Interviewer: The target is an IS110 family transposase from Flaviaesturariibacter amylovorans.

Target sequence: MQHVLKQACGIDVSKDELVVTLGRLTDTLKVELYARKTFPNTGTGFTALQHFVARHTLADLPTRHVMEATGCYHEELAFFLHDRGAEVSVVLPNRMSAYLRTL

Starting minibinder: DDKAEELLTAFFKAVDKLAEAFEKGEDIKEDVEEVEKIFKEFEKDKELYKKLEKALEENPDKADALFDALLDYAKKND

Modelled complex:
């Protein structure tokens, strides 16, 4: 098995759904996407997401949670994760994607 | 020794460009390709690769920025 250097949870946030993709960076500097699951964008969905991530990641490495800023829809999840000590990174969407979202 | 330092300098310069483009929400395809191109030079020699691993361990913020960008790129092209 290749040595895992980093692991992360990429989250696509919408009004009603959270699409979670688990990825890891190996010692070949390649990102491997190895699990995917969809949860409701609700408090019960947040708890289920947290459990899923914990079950499918290495316990001895921090898991970065990465999501795009999606107006207000990502804010509750980001606070939920941050309040529980998770590493959270909120990134800007692609400029064209952001423009289309405001139409 | 000088070769390794030149490669590390080029690598982190490419990582910085990738991270900047990613934070601005710009298209990162060419920046990802440049990082991968330089990384392949490190794969050619076990000692060069060990120096890269050490440099990434010593620069965790840059390693995290690289990983975030590569993760997003992999997701969008999966």
């Amino acid at each position: 098995m290749q040595h895992v250097l980093k692991q992360a949870c990429g989250i696509d946030v919408s009004k009603d759904e959270l699409v979670v993709t688990l990825g890891r960076l190996t010692d070949t500097l390649k990102v491997e996407l190895y699990a995917r699951k969809t949860f409701p964008n609700t408090g019960t969905g947040f708890t289920a997401l947290q459990h899923f991530v914990a079950r499918h990641t290495l316990a001895d490495l921090p898991t970065r949670h990465v999501m795009e800023a999606t107006g207000c829809y990502h804010e509750e999840l980001a606070f939920f994760l941050h309040d529980r000590g998770a590493e959270v990174s909120v990134v800007l969407p692609n400029r064209m994607s952001a423009y289309l979202r405001t139409l | 020794d000088d070769k390794a330092e030149e490669l590390l300098t080029a690598f982190f310069k490419a990582v910085d460009k990738l991270a900047e483009a990613f934070e601005k929400g710009e298209d990162i395809k060419e920046d990802v390709e440049e990082v991968e191109k330089i990384f392949k030079e490190f794969e050619k020699d076990k000692e060069l690769y060990k120096k890269l691993e050490k440099a990434l361990e010593e620069n965790p913020d840059k390693a995290d920025a690289l990983f975030d960008a590569l993760l997003d790129y992999a997701k969008k092209n999966d």

All structures and binding effects here are model predictions, not experimental measurements.

The first round is Leu70Met, in the binder's fourth helix. What happens?

Designer: Predicted affinity falls. Leu70 rests against the target's Val31, and with methionine the model cannot place the binder reliably. Branched leucine may fit there better than a longer, more flexible chain.

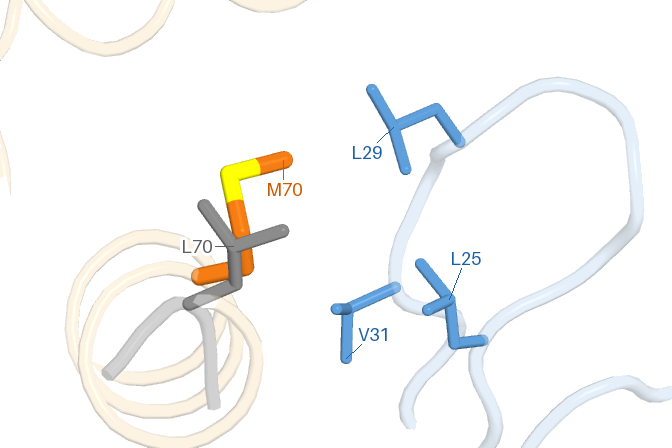
Leu70Met, with the old side chain gray, the new one orange and target residues Leu25, Leu29 and Val31 blue. Dashes in these pictures mark polar contacts in a single prediction; a bond that most other predictions lack is treated as absent in the text.

Interviewer: What about Lys75Phe, on the same helix?

Designer: Predicted binding is weaker. Lys75 forms a salt bridge with target Asp12 and lies against Thr21 and Leu33. The variant's pose is uncertain, but phenylalanine cannot pair with that charge, a plausible cause.

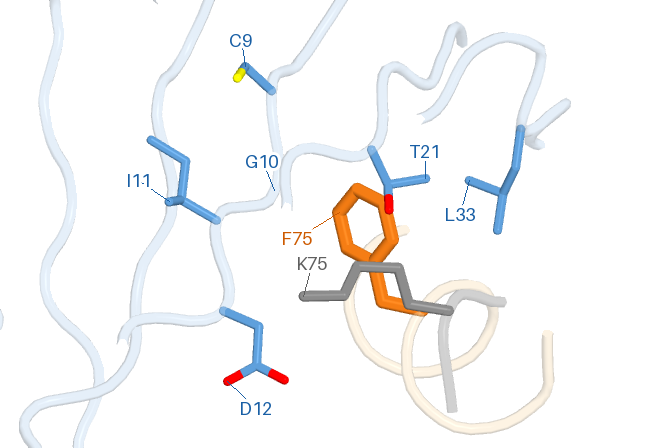
Lys75Phe near target Asp12, Thr21 and Leu33.

Interviewer: And Phe67Asp, also in helix four?

Designer: It is less likely to bind, by the model. Phe67 covers target strand residues Lys6, Gln7, Ala8, Leu25 and Val31. No dependable pose emerges with aspartate, which is probably too small and too costly to bury there.

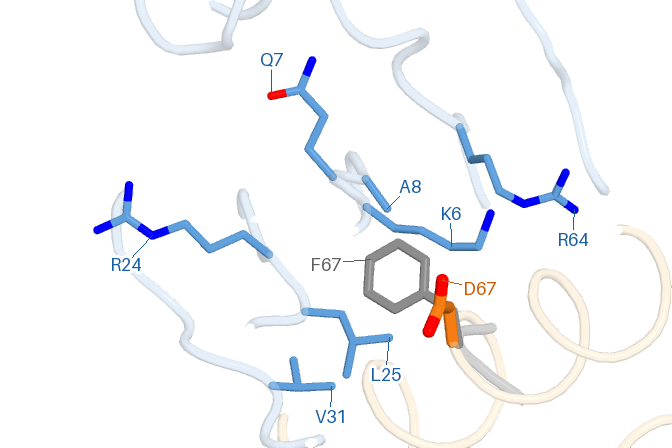
Phe67Asp, laid onto the earlier design's pose, with target Lys6, Ala8, Leu25 and Val31.

Interviewer: How does Asp64Tyr fare, a helical turn earlier?

Designer: It scores below the starting design, which remains the running best. Asp64 makes salt bridges with target Lys6 and Arg64. Neutral tyrosine presumably suits that positive patch less, though its own contacts are unresolved.

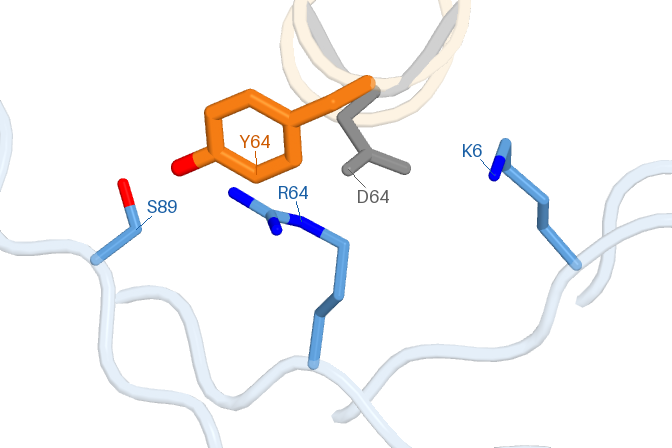
Asp64Tyr, laid onto the earlier design's pose, with target Lys6, Arg64 and Ser89.

Interviewer: What does Glu53Leu do in the third helix?

Designer: Predicted affinity rises, and this becomes the running best. Glu53 puts a negative charge near Asp27 in a target loop, whereas leucine only grazes that residue, so relief of repulsion is the likely benefit. Binder Asp78 also gains a salt bridge with target Arg36.

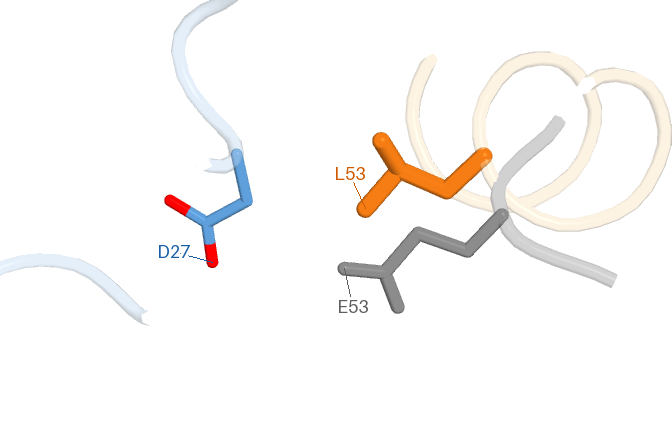
Glu53Leu beside target Asp27.

Interviewer: With Leu53 carried forward, what comes of Lys24Asn in the first helix?

Designer: Predicted affinity is about the same, so it is not kept. Lysine brushes target Leu92, and asparagine brushes Leu92 and Arg95. Neither seems engaged enough to matter.

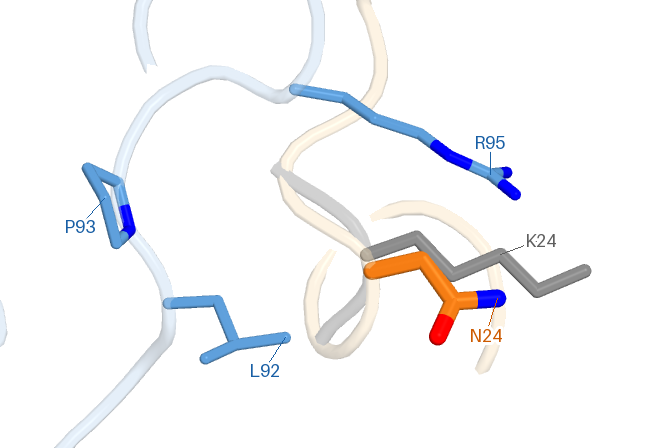
Lys24Asn near target Leu92, Pro93 and Arg95.

Interviewer: And nearby Phe22Asn?

Designer: It scores about level with the running best and is set aside. Phe22's packing against target Val91 disappears, the binder shifts, and its Lys75 loses the bridge to target Asp12. Binder Asp72 also leaves the like-charged target Glu68, so losses and relief may cancel.

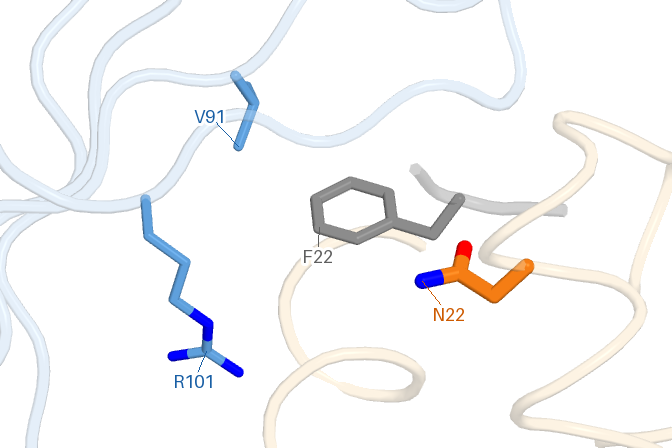
Phe22Asn with target Val91 and Arg101.

Interviewer: Back in helix four, what about Leu71Thr?

Designer: Predicted binding is essentially unchanged, and leucine stays. Leu71 only skims target Ala8, Gly10, Gly23, Val31, Leu33 and Val66. Threonine skims Val31 and Leu33 in a shifted pose. Such loose contact may leave little to lose.

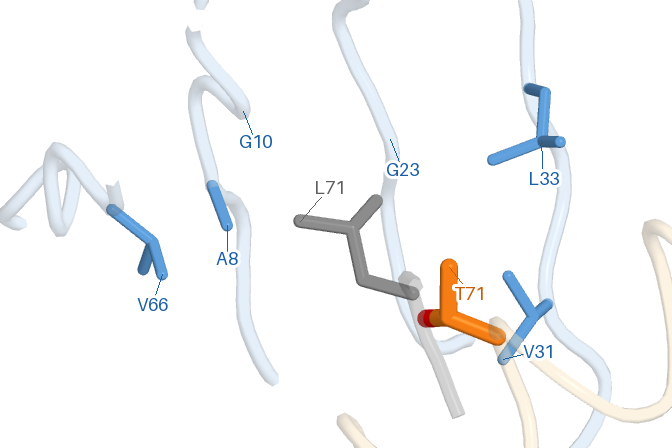
Leu71Thr with target Ala8, Gly10, Gly23, Val31 and Leu33.

Interviewer: How does Phe67Trp compare with the running best?

Designer: Predicted affinity decreases sharply. Phenylalanine nestles among target Lys6, Gln7, Ala8, Arg24, Leu25 and Val31, while tryptophan yields no trustworthy pose. Since aspartate also does worse, I infer that the site favors a nonpolar ring of about phenylalanine's size.

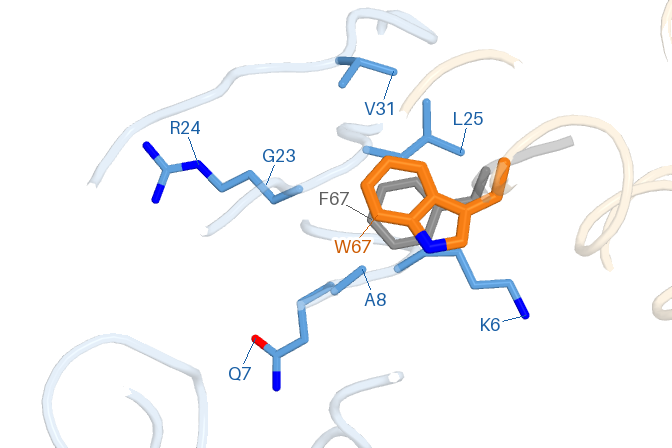
Phe67Trp among target Lys6, Gln7, Ala8, Arg24, Leu25 and Val31.

Interviewer: What happens with Lys75Arg?

Designer: Predicted affinity holds steady, so lysine remains. Arginine preserves the bridge to target Asp12 and lies along Gly10, Thr21 and Leu33, though binder Asp78 loses its bridge to target Arg36. Set beside the phenylalanine result, this suggests that positive charge is what matters.

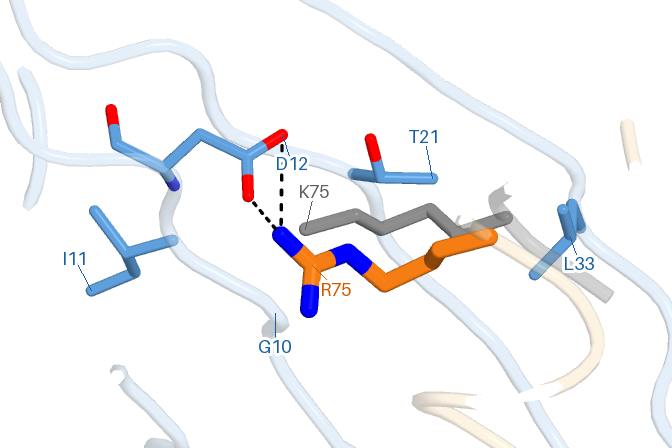
Lys75Arg near target Gly10, Asp12, Thr21 and Leu33.

Interviewer: And Leu71Phe?

Designer: Predicted binding is much stronger, making this the running best. The ring settles against target Ala8, Cys9, Gly10, Gly23 and Leu33, and binder Lys75 gains contact with that Leu33. Alanine and glycine leave room above the strands, which phenylalanine seems to fill where leucine and threonine fall short.

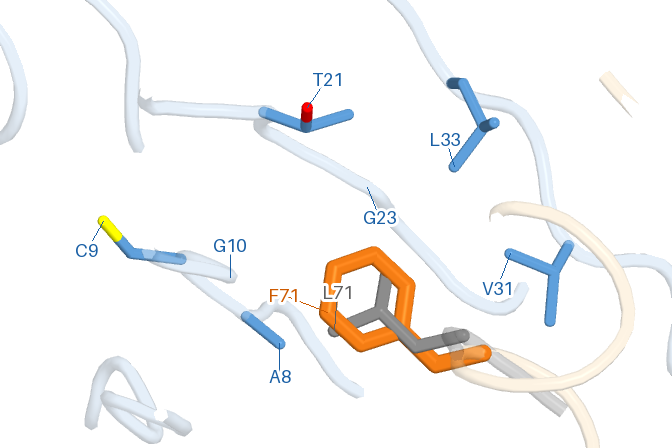
Leu71Phe with target Ala8, Cys9, Gly10, Gly23 and Leu33.

Interviewer: With Leu53 and Phe71 in place, what does Asp68Glu do in helix four?

Designer: It makes no clear difference to predicted affinity and is dropped. Both acids pair with target Arg64. Glutamate adds hydrogen bonds to target Ser89 and Tyr99, perhaps offset as binder Asp64 loses its packing against target Arg64 and binder Lys76 its bridge to target Glu68.

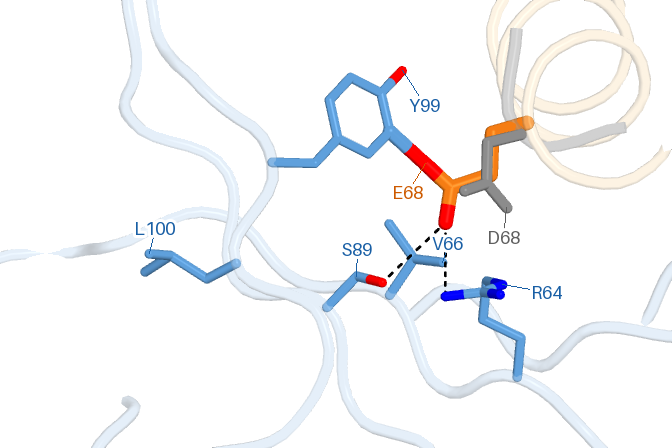
Asp68Glu near target Arg64, Ser89 and Tyr99.

Interviewer: What about Phe39His, in the second helix?

Designer: Predicted affinity increases greatly, and the replacement joins the running best. Phenylalanine leans on target loop residues Thr28 and Leu29. Histidine keeps the Leu29 contact and hydrogen bonds to Thr28's backbone, while binder Leu52 now meets Leu29 too. A ring that can also satisfy a polar backbone group probably suits this loop.

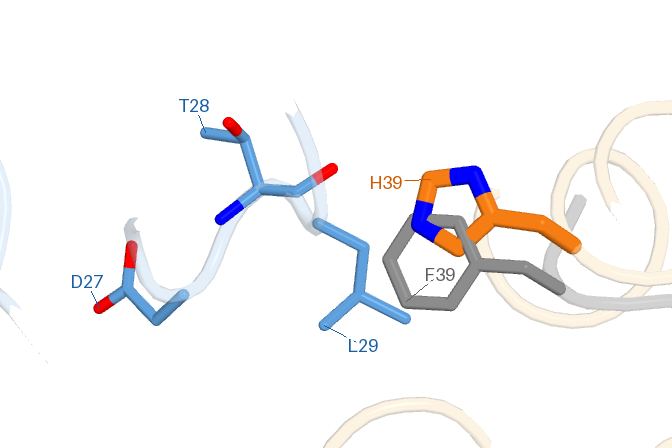
Phe39His beside target Asp27, Thr28 and Leu29.

Interviewer: On that design, how does Phe22Lys fare?

Designer: It is about as likely to bind, by the model, and is not adopted. Phe22 has no consistent target contact in this design, and lysine just reaches target Asn94. Binder Lys75 loses its bridge to target Asp12, and the contacts do not explain why that carries no clear cost.

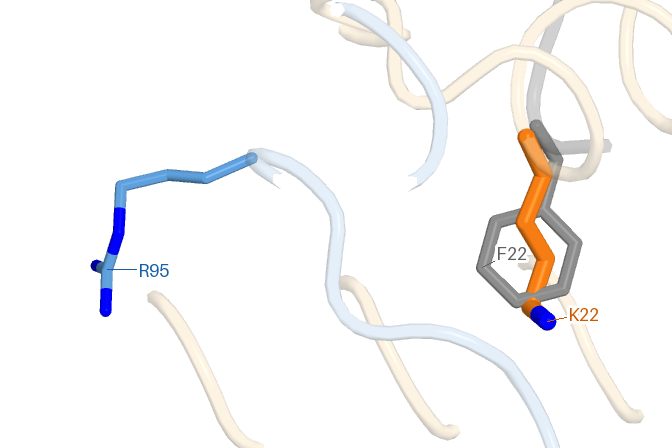
Phe22Lys with target Arg95.

Interviewer: And Asp78Gln, at the binder's tail?

Designer: Predicted binding is much the same, so aspartate stays. Either side chain sits against target Leu33, a contact that apparently needs no charge.

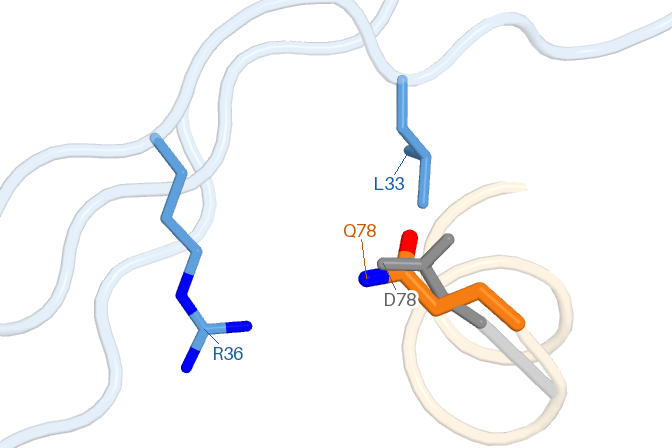
Asp78Gln near target Leu33 and Arg36.

Interviewer: What does Tyr49Phe do in helix three?

Designer: It scores below the running best. Tyr49 hydrogen bonds to the backbone of target Asp27. Phenylalanine, lacking the hydroxyl, instead rests against Asp27, Thr28 and Leu29, and binder Leu53 gains contact with that Leu29. The added packing seems not to repay the lost bond.

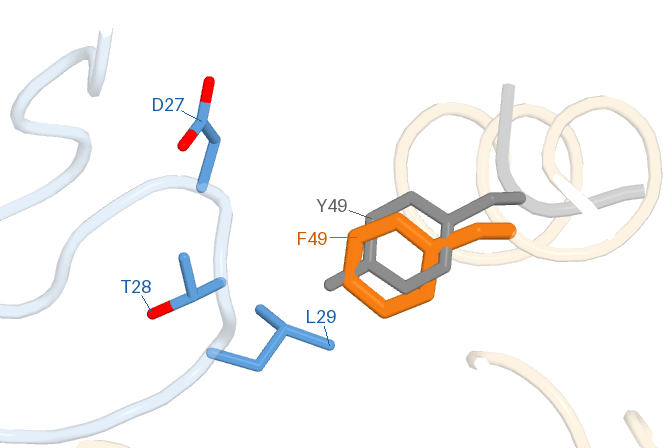
Tyr49Phe beside target Asp27, Thr28 and Leu29.

Interviewer: How about Glu26Tyr, in a binder loop?

Designer: Predicted affinity hardly moves, and the running best stands. Glutamate has no regular partner on the target and tyrosine merely grazes target Arg95, so the position looks peripheral.

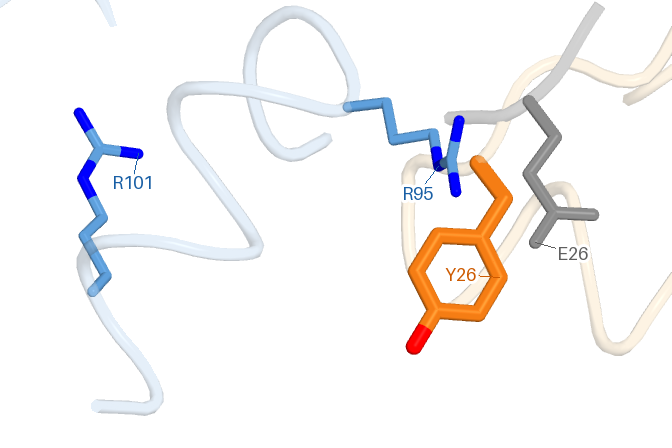
Glu26Tyr with target Arg95 and Arg101.

Interviewer: Which design is best overall?

Designer: Phe39His+Glu53Leu+Leu71Phe. Its predicted binding is far stronger than the starting design's, and its interface is modelled with confidence.

Final sequence: DDKAEELLTAFFKAVDKLAEAFEKGEDIKEDVEEVEKIHKEFEKDKELYKKLLKALEENPDKADALFDALFDYAKKND

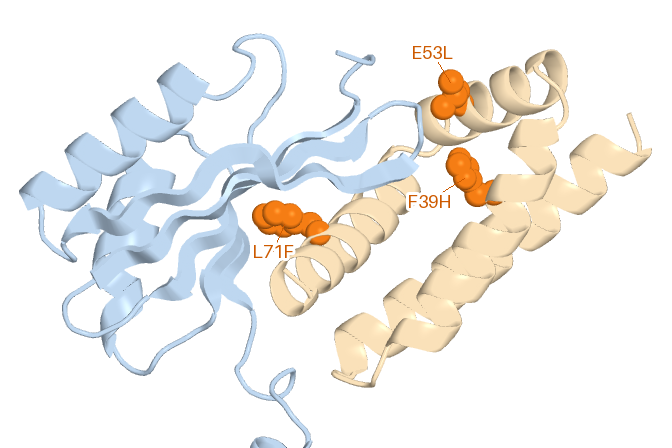
The final complex, with the target pale blue, the binder pale orange and the side chains from Phe39His+Glu53Leu+Leu71Phe as orange spheres.

Interviewer: So what does this target want from a binder?

Designer: The predictions favor a helix that lays Phe67 and Phe71 across the target's strands, with Phe71 over the small residues Ala8, Gly10 and Gly23. Around these rings they favor complementary charges: acids at binder positions 64 and 68 for target Lys6 and Arg64, and lysine or arginine at 75 near target Asp12.

At the target's Asp27 to Leu29 loop, they favor rings that hydrogen bond to the backbone, the binder's His39 and Tyr49, supported by its leucines at 52, 53 and 56.

On the binder, they argue against glutamate at 53, aspartate or tryptophan at 67, methionine at 70, neutral aromatics at 64 or 75, and removing Tyr49's hydroxyl. The replacements tried at 22, 24, 26 and 78 make little predicted difference.